An arginine leads into a glycine-rich loop at the binding site of the target, an acetyltransferase from Bacilli. Nearby, a helix displays a tyrosine and lysines. The binder was a 71-residue miniprotein. All structures and outcomes described here were computed, and none was tested experimentally.

Target sequence: MNYIWNNDTLSLHDGDTLVAEIGFSTIDDGNTYVVERTWVSDAYRGQGIAGKITTTFITRVQEEGKKLLPLCTYTNKFMQKHPEYADLLAKK

Starting binder sequence: SEEEIYDMMMDIMFAGGDPMEEKVTLITKVLKKNGASKKTAKKLVKELLGLLDDEEIAAEFYPAFLKEFNN

In silico complex, binder last:
């Protein structure tokens, strides 16, 4: 499986099959990533893939020294479960 | 591990658009397929429902889960 970054998506592919995708935008002159949706294909659901793609996204945000605003349900709950990432959260 | 099982449960609960009844079935299947004891399954489901933070959904989910997990 491989991850593909575009301007507004992070996608996970298994060959030609789209497995999962994070849709995002940026605010604050590109310094804050807004996670707008998290999706996992029906055929792949229940394998922990949403957690894996979210971790991959967060790692990139950390490496860039940027902040995260979790607007989608999955990412919001993920951040609540993982307080070790709390410093990434954008302030209101 | 319990963490891996929990990640699978979060995947079903929060990253899918399935009806709540189907979510009960899918989560029960994950727990059974991964060999969770009844004690461990109850613990993980209670943690998941606590994270969900919706008393009405939890009151519906938990009894349905117990029924399906016990066969």
């Amino acid at each position: 499986m491989n991850y593909i970054w575009n301007n507004d998506t992070l996608s996970l592919h298994d060959g030609d099959t789209l497995v999962a995708e994070i849709g995002f935008s940026t605010i604050d002159d590109g310094n804050t990533y807004v996670v707008e949706r998290t999706w996992v294909s029906d055929a792949y659901r229940g394998q922990g893939i949403a957690g894996k793609i979210t971790t991959t996204f967060i790692t990139r945000v950390q490496e860039e020294g940027k902040k995260l605003l979790p607007l989608c349900t999955y990412t919001n709950k993920f951040m609540q479960k993982h307080p070790e990432y709390a410093d990434l959260l954008a302030k209101k | 591990s319990e963490e891996e099982i929990y990640d699978m449960m979060m995947d079903i609960m929060f990253a899918g658009g399935d009806p709540m009844e189907e979510k009960v079935t899918l989560i029960t299947k994950v727990l059974k397929k991964n060999g969770a004891s009844k004690k461990t399954a109850k613990k993980l489901v209670k943690e998941l429902l606590g994270l969900l933070d919706d008393e009405e959904i939890a009151a519906e989910f938990y009894p349905a889960f117990l029924k399906e997990f016990n066969n």

Each trial was compared with the baseline, the best design up to that point.

Trial 1 combined Y6R and F14K in the binder's first helix, where Y6 had rested on target K81 and F14 on target Y74 and K77. The variant was predicted to bind about equally well, and the baseline stood. Neither new residue kept a steady contact, but the binder adopted a different pose, so the tie said little about the original contacts.

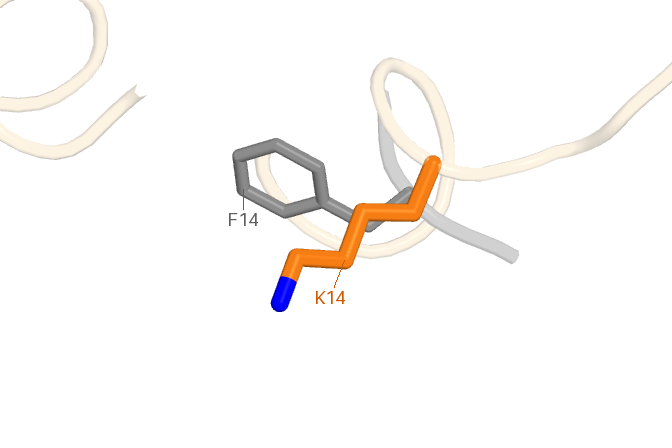
F14K is shown with the old binder laid onto the new pose and no target residue near enough to draw; close-ups use gray for old side chains, orange for new and blue for the target. Dashes in these pictures mark polar contacts in a single prediction; the discussion ignores those that don't recur across predictions.

Trial 2 made the replacement D11E in the same helix. D11 had hydrogen-bonded to the target backbone from G46 through I49. The edit was expected to leave binding about the same and was not kept. E11 extended the hydrogen bonding to target A50 and added packing against V40, R45 and A50, although these contacts brought no clear gain.

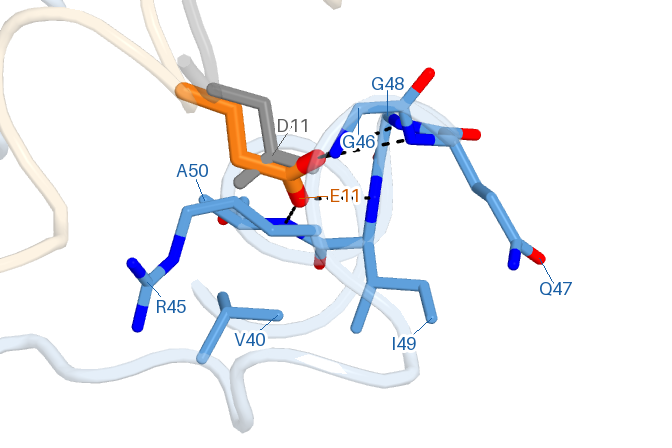
D11E is shown with target V40 and R45 through A50.

Trial 3 introduced A15I in the loop after that helix, where alanine had touched only target Y74. The replacement enhanced predicted affinity and entered the baseline. I15 contacted target T38, V40, R45, A50 and Y74, and its backbone hydrogen-bonded to R45. The branched side chain probably filled a partly hydrophobic space that alanine left open. Binder D53 also gained a salt bridge to target K77.

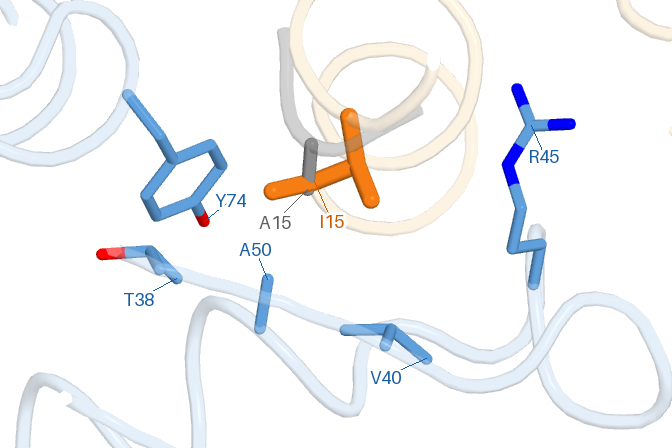
A15I is shown with target T38, V40, R45, A50 and Y74.

Trial 4 tested L51R in the third helix, where the leucine's backbone had hydrogen-bonded to target K77. The variant was predicted to bind far worse and was discarded. No reliable pose emerged. A positive charge near target K77 and K81 may have been repelled.

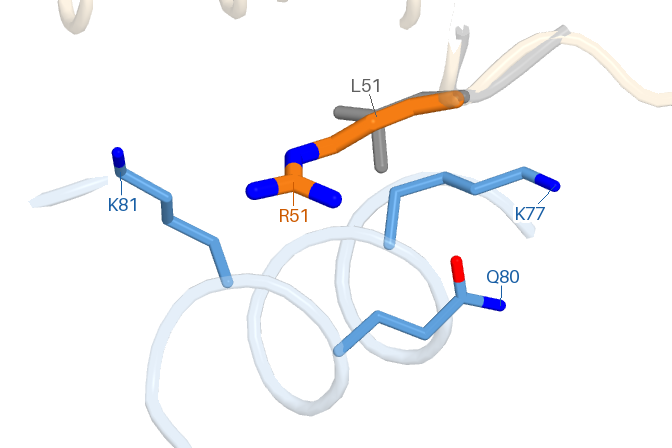
L51R is shown with target K77, Q80 and K81.

Trial 5 applied D11E to the baseline containing I15. Here D11 had touched target G46 and G48 and hydrogen-bonded to the backbone of G48, I49 and A50. The edit was expected to tighten binding and was retained. E11 added a hydrogen bond to the target G46 backbone and packed against V40, R45 and A50. The longer side chain probably seated its carboxylate better among the loop's backbone NH groups. The contrast with trial 2 suggested that the benefit depended on the neighboring isoleucine.

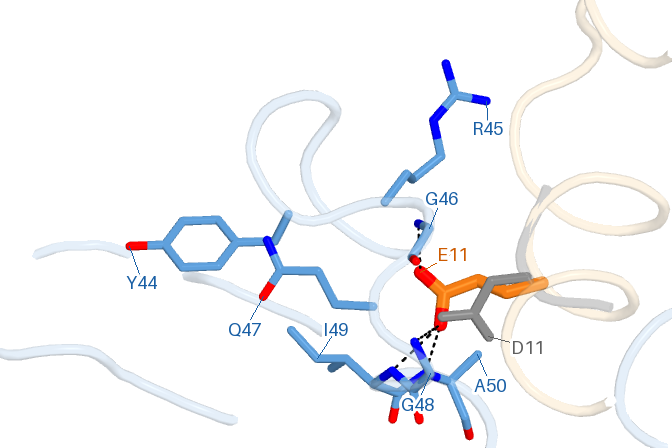
D11E is shown with target Y44 through A50.

Trial 6 placed L26R in the second helix, at a position without steady target contact. The replacement was roughly neutral for predicted affinity and was not adopted. R26 formed a salt bridge with target D42 but also approached target R45, so attraction and repulsion may have canceled.

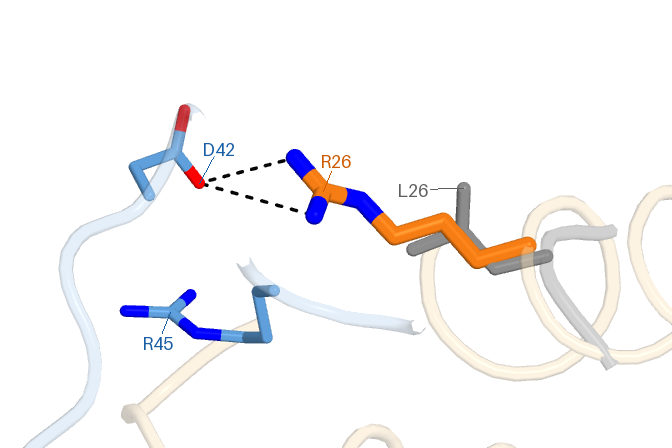
L26R is shown with target D42 and R45.

Trial 7 reversed a charge with E11K. The glutamate had hydrogen-bonded to the backbone of the target's glycine-rich loop. The modelled variant bound far worse and was dropped. It had no dependable pose, plausibly because lysine cannot accept hydrogen bonds from backbone NH groups through its side chain.

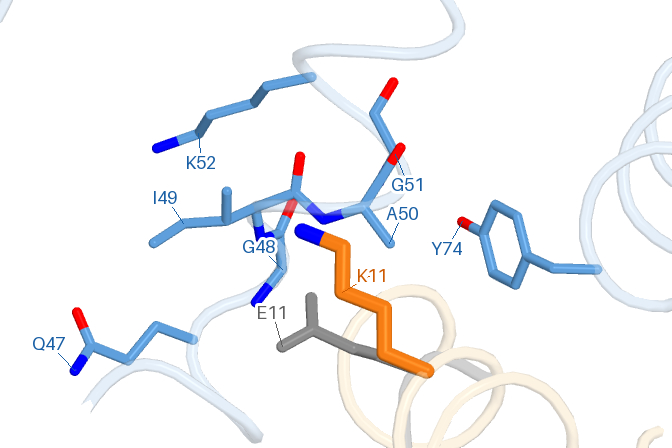
E11K, laid onto the earlier design's pose, is shown with target Q47 through K52 and Y74.

Trial 8 made the replacement E11P, removing the same hydrogen bonds and the packing on target V40 and R45. Binding was expected to be much weaker, and the baseline stood. The binder could not be placed with confidence. Proline lacks the carboxylate and may also have distorted the first helix.

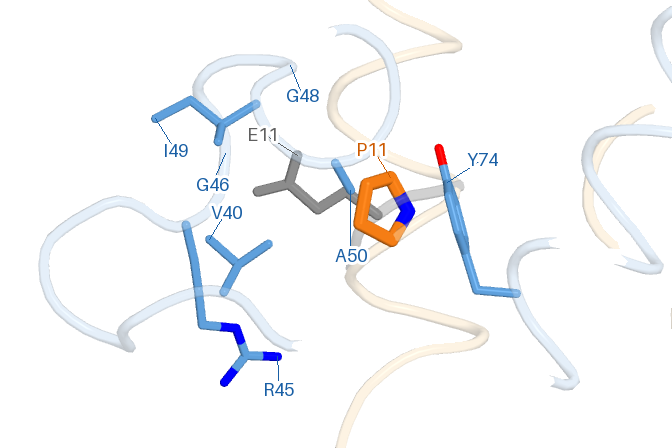
E11P is shown with target V40, R45, G46, G48, I49, A50 and Y74.

Trial 9 introduced D53Y in the loop after the third helix, where the aspartate had paired with target K77. The replacement sharply reduced predicted affinity and was rejected. Y53 only grazed K77. The bulky ring may have fitted poorly, although this trial could not separate that effect from the loss of charge.

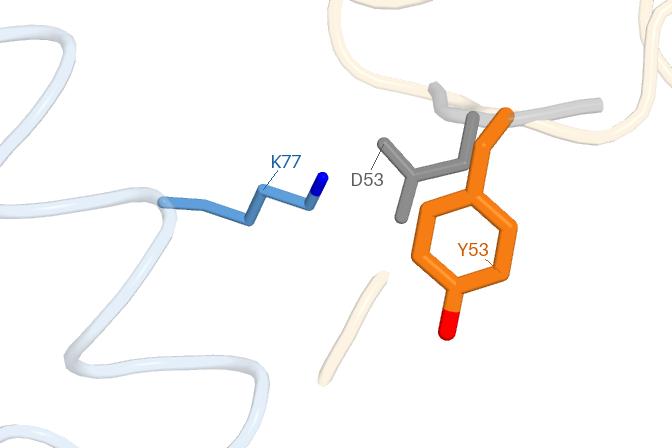
D53Y is shown with target K77.

Trial 10 tested E47K in the third helix, where E47 had formed a salt bridge with target K81. The variant was predicted to bind worse and was not kept. K47 made no steady contact, and binder D7 paired with K81 instead. Turning an acid into a base near the target's lysines was probably unfavorable.

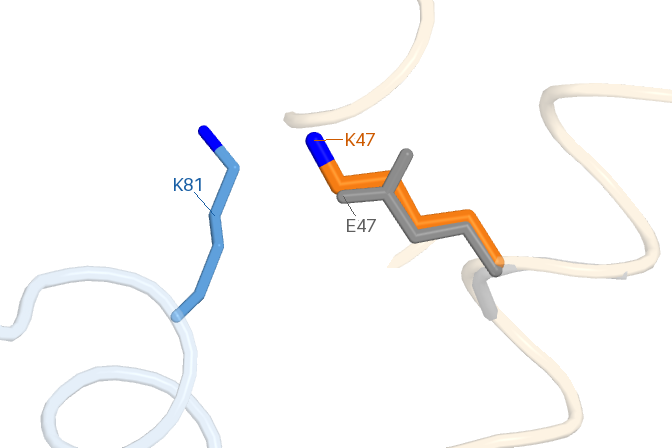
E47K is shown with target K81.

Trial 11 combined Y6F and D7E in the first helix. Y6 had packed on target K81, while D7 had only brushed target G48 and H82. The pair was expected to tighten binding, and both entered the baseline. F6 kept the K81 contact, and E7 hydrogen-bonded to target Y74 and H82. The longer reach of glutamate offered a plausible explanation, but neither replacement was tested alone.

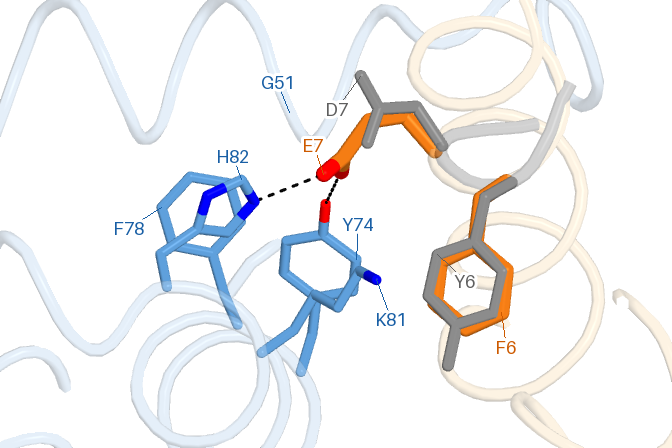
D7E and Y6F are shown with target G51, Y74, F78, K81 and H82.

Trial 12 shortened a side chain with E11D. E11 had hydrogen-bonded to the target backbone from G46 through A50 and packed on V40, R45, G48 and A50. The replacement reduced predicted affinity, so glutamate stayed. D11 kept most of the hydrogen bonding but lost the bond to G46 and the packing on V40, R45 and A50. Although binder I15 gained contacts, the shorter acid apparently fitted this baseline less well.

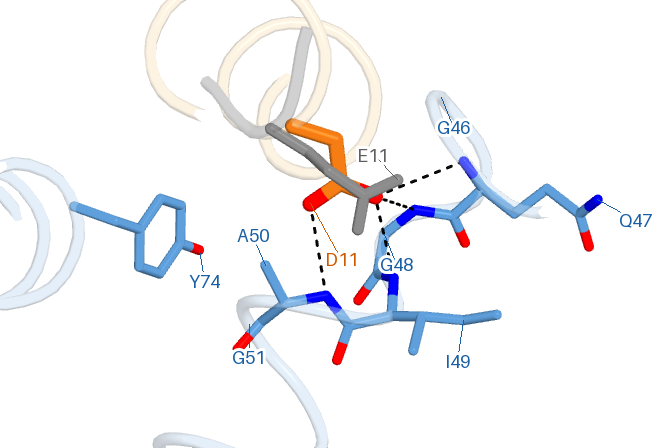
E11D is shown with target G46 through G51 and Y74.

Trial 13 paired E56K and A59K in the fourth helix, where neither residue had steadily touched the target. The variant was predicted to bind about as well and was not adopted. Both lysines stayed clear of the target, which probably explained why the added charge was tolerated.

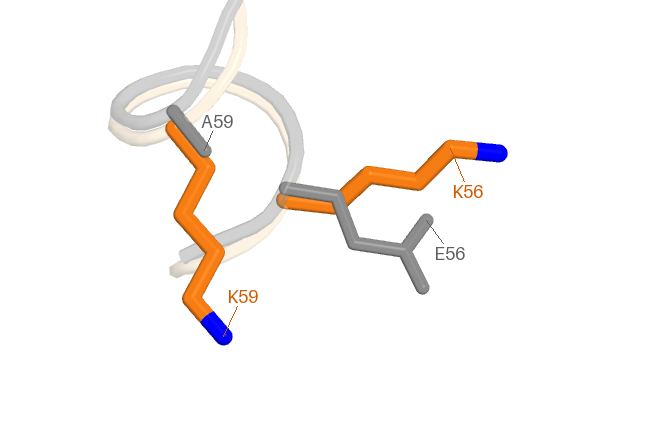
E56K and A59K are shown with no target residue near enough to draw.

Trial 14 made the replacement F14Q, removing a ring that had lain against target Y74 and K77. Binding was expected to weaken greatly, and the edit was discarded. Q14 touched the same residues, but binder M10 lost target K81 and binder D53 lost its bridge to K77. In this pose, a polar amide probably substituted poorly for a broad nonpolar ring. The tie in trial 1, which also removed F14, had involved another pose.

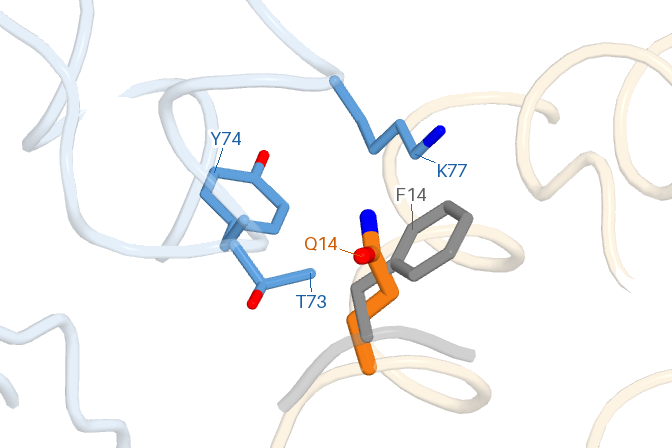
F14Q is shown with target T73, Y74 and K77.

Trial 15 introduced E11T, again removing the glutamate bound to the target's glycine-rich loop. The replacement greatly reduced predicted affinity and was rejected. No trustworthy pose was found. Threonine's short, neutral side chain probably could not reproduce the carboxylate's hydrogen bonds.

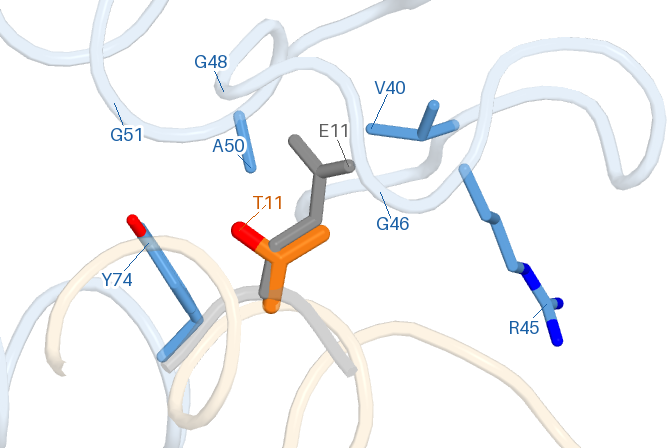
E11T is shown with target V40, R45, G46, G48, A50, G51 and Y74.

Trial 16 tested D53N at the loop aspartate paired with target K77. The modelled variant bound about equally well, and the baseline stood. N53 made no steady contact, while binder L51 gained packing on target K77 and Q80, and binder F14 on T73. The salt bridge thus appeared dispensable, pointing to tyrosine's bulk as the likelier problem in trial 9.

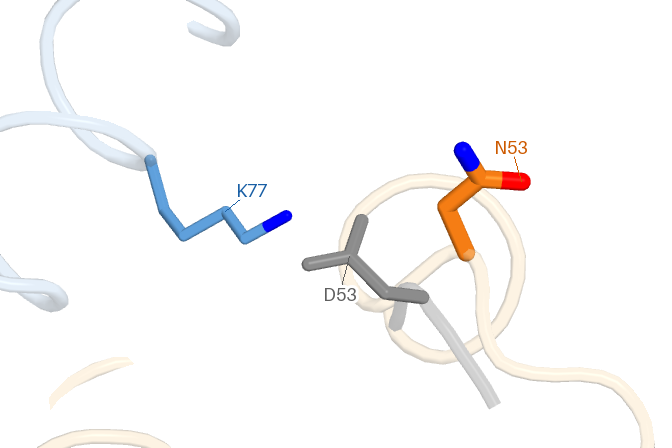
D53N is shown with target K77.

Trial 17 placed M8L in the first helix, where methionine had rested on target G46 and Q47. The edit was expected to weaken binding and was dropped. L8 touched only Q47. Binder I12 also lost target G46, and binder E11 lost its packing on V40 and R45. The branched leucine may have shifted the helix against the loop.

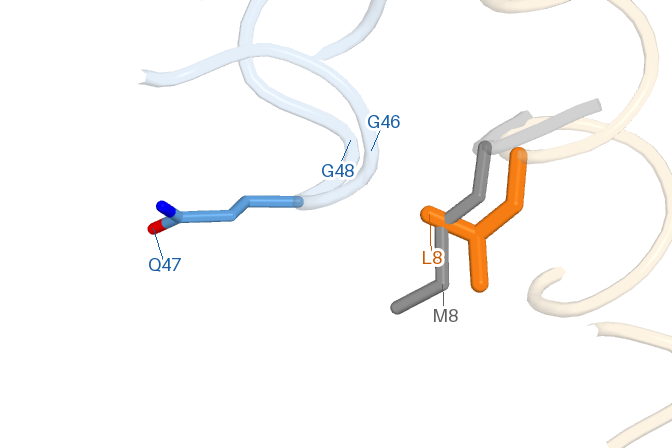
M8L is shown with target G46, Q47 and G48.

Trial 18 combined E11D and I15A. E11 had engaged the glycine-rich loop and target V40, and I15 had packed on target V40 and Y74. The pair sharply reduced predicted affinity and was not kept. D11 still hydrogen-bonded to the loop and A15 touched Y74, but neither reached V40. Binder D18 also lay near the like-charged target D42. The loss exceeded that from E11D alone, supporting a contribution from isoleucine.

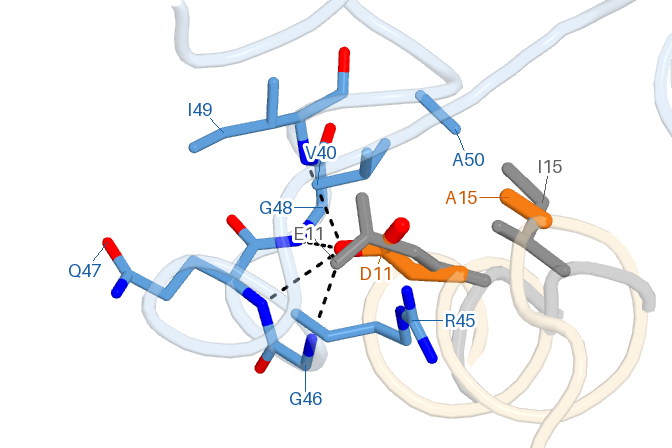
E11D and I15A are shown with target V40 and R45 through A50.

The best design came from trial 11 and carried Y6F, D7E, D11E and A15I. It had a confidently modelled interface and was predicted to bind far better than the starting design.

Final binder sequence: SEEEIFEMMMEIMFIGGDPMEEKVTLITKVLKKNGASKKTAKKLVKELLGLLDDEEIAAEFYPAFLKEFNN

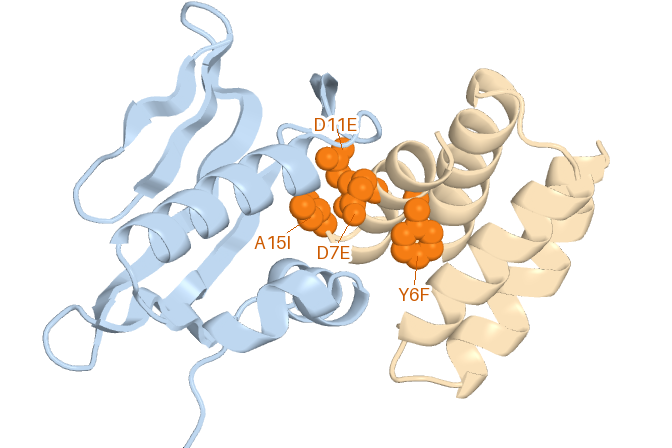
The final complex is shown with the target in pale blue, the binder in pale orange and side chains that differ from the start as orange spheres.

Overall, the predictions favored an acid at binder position 11 to accept hydrogen bonds from the target backbone at G46 through A50. Glutamate was preferred once position 15 held isoleucine, a branched hydrophobe packed on target V40 and Y74. In this pose they also favored an aromatic ring at binder position 14 against target Y74 and K77, and flexible methionine at position 8 against G46 and Q47. Binder F6 and E7 were favored as a pair, facing target K81, Y74 and H82. Binder M10, lying on the target's Y74 helix, and D18, paired with target R45, also contributed contacts but were never varied.

The predictions disfavored lysine, proline or threonine at binder position 11, glutamine at 14 and leucine at 8. They also argued against positive charge at positions 47 and 51, near the target's lysines, and against a bulky ring at 53, where a small polar side chain sufficed.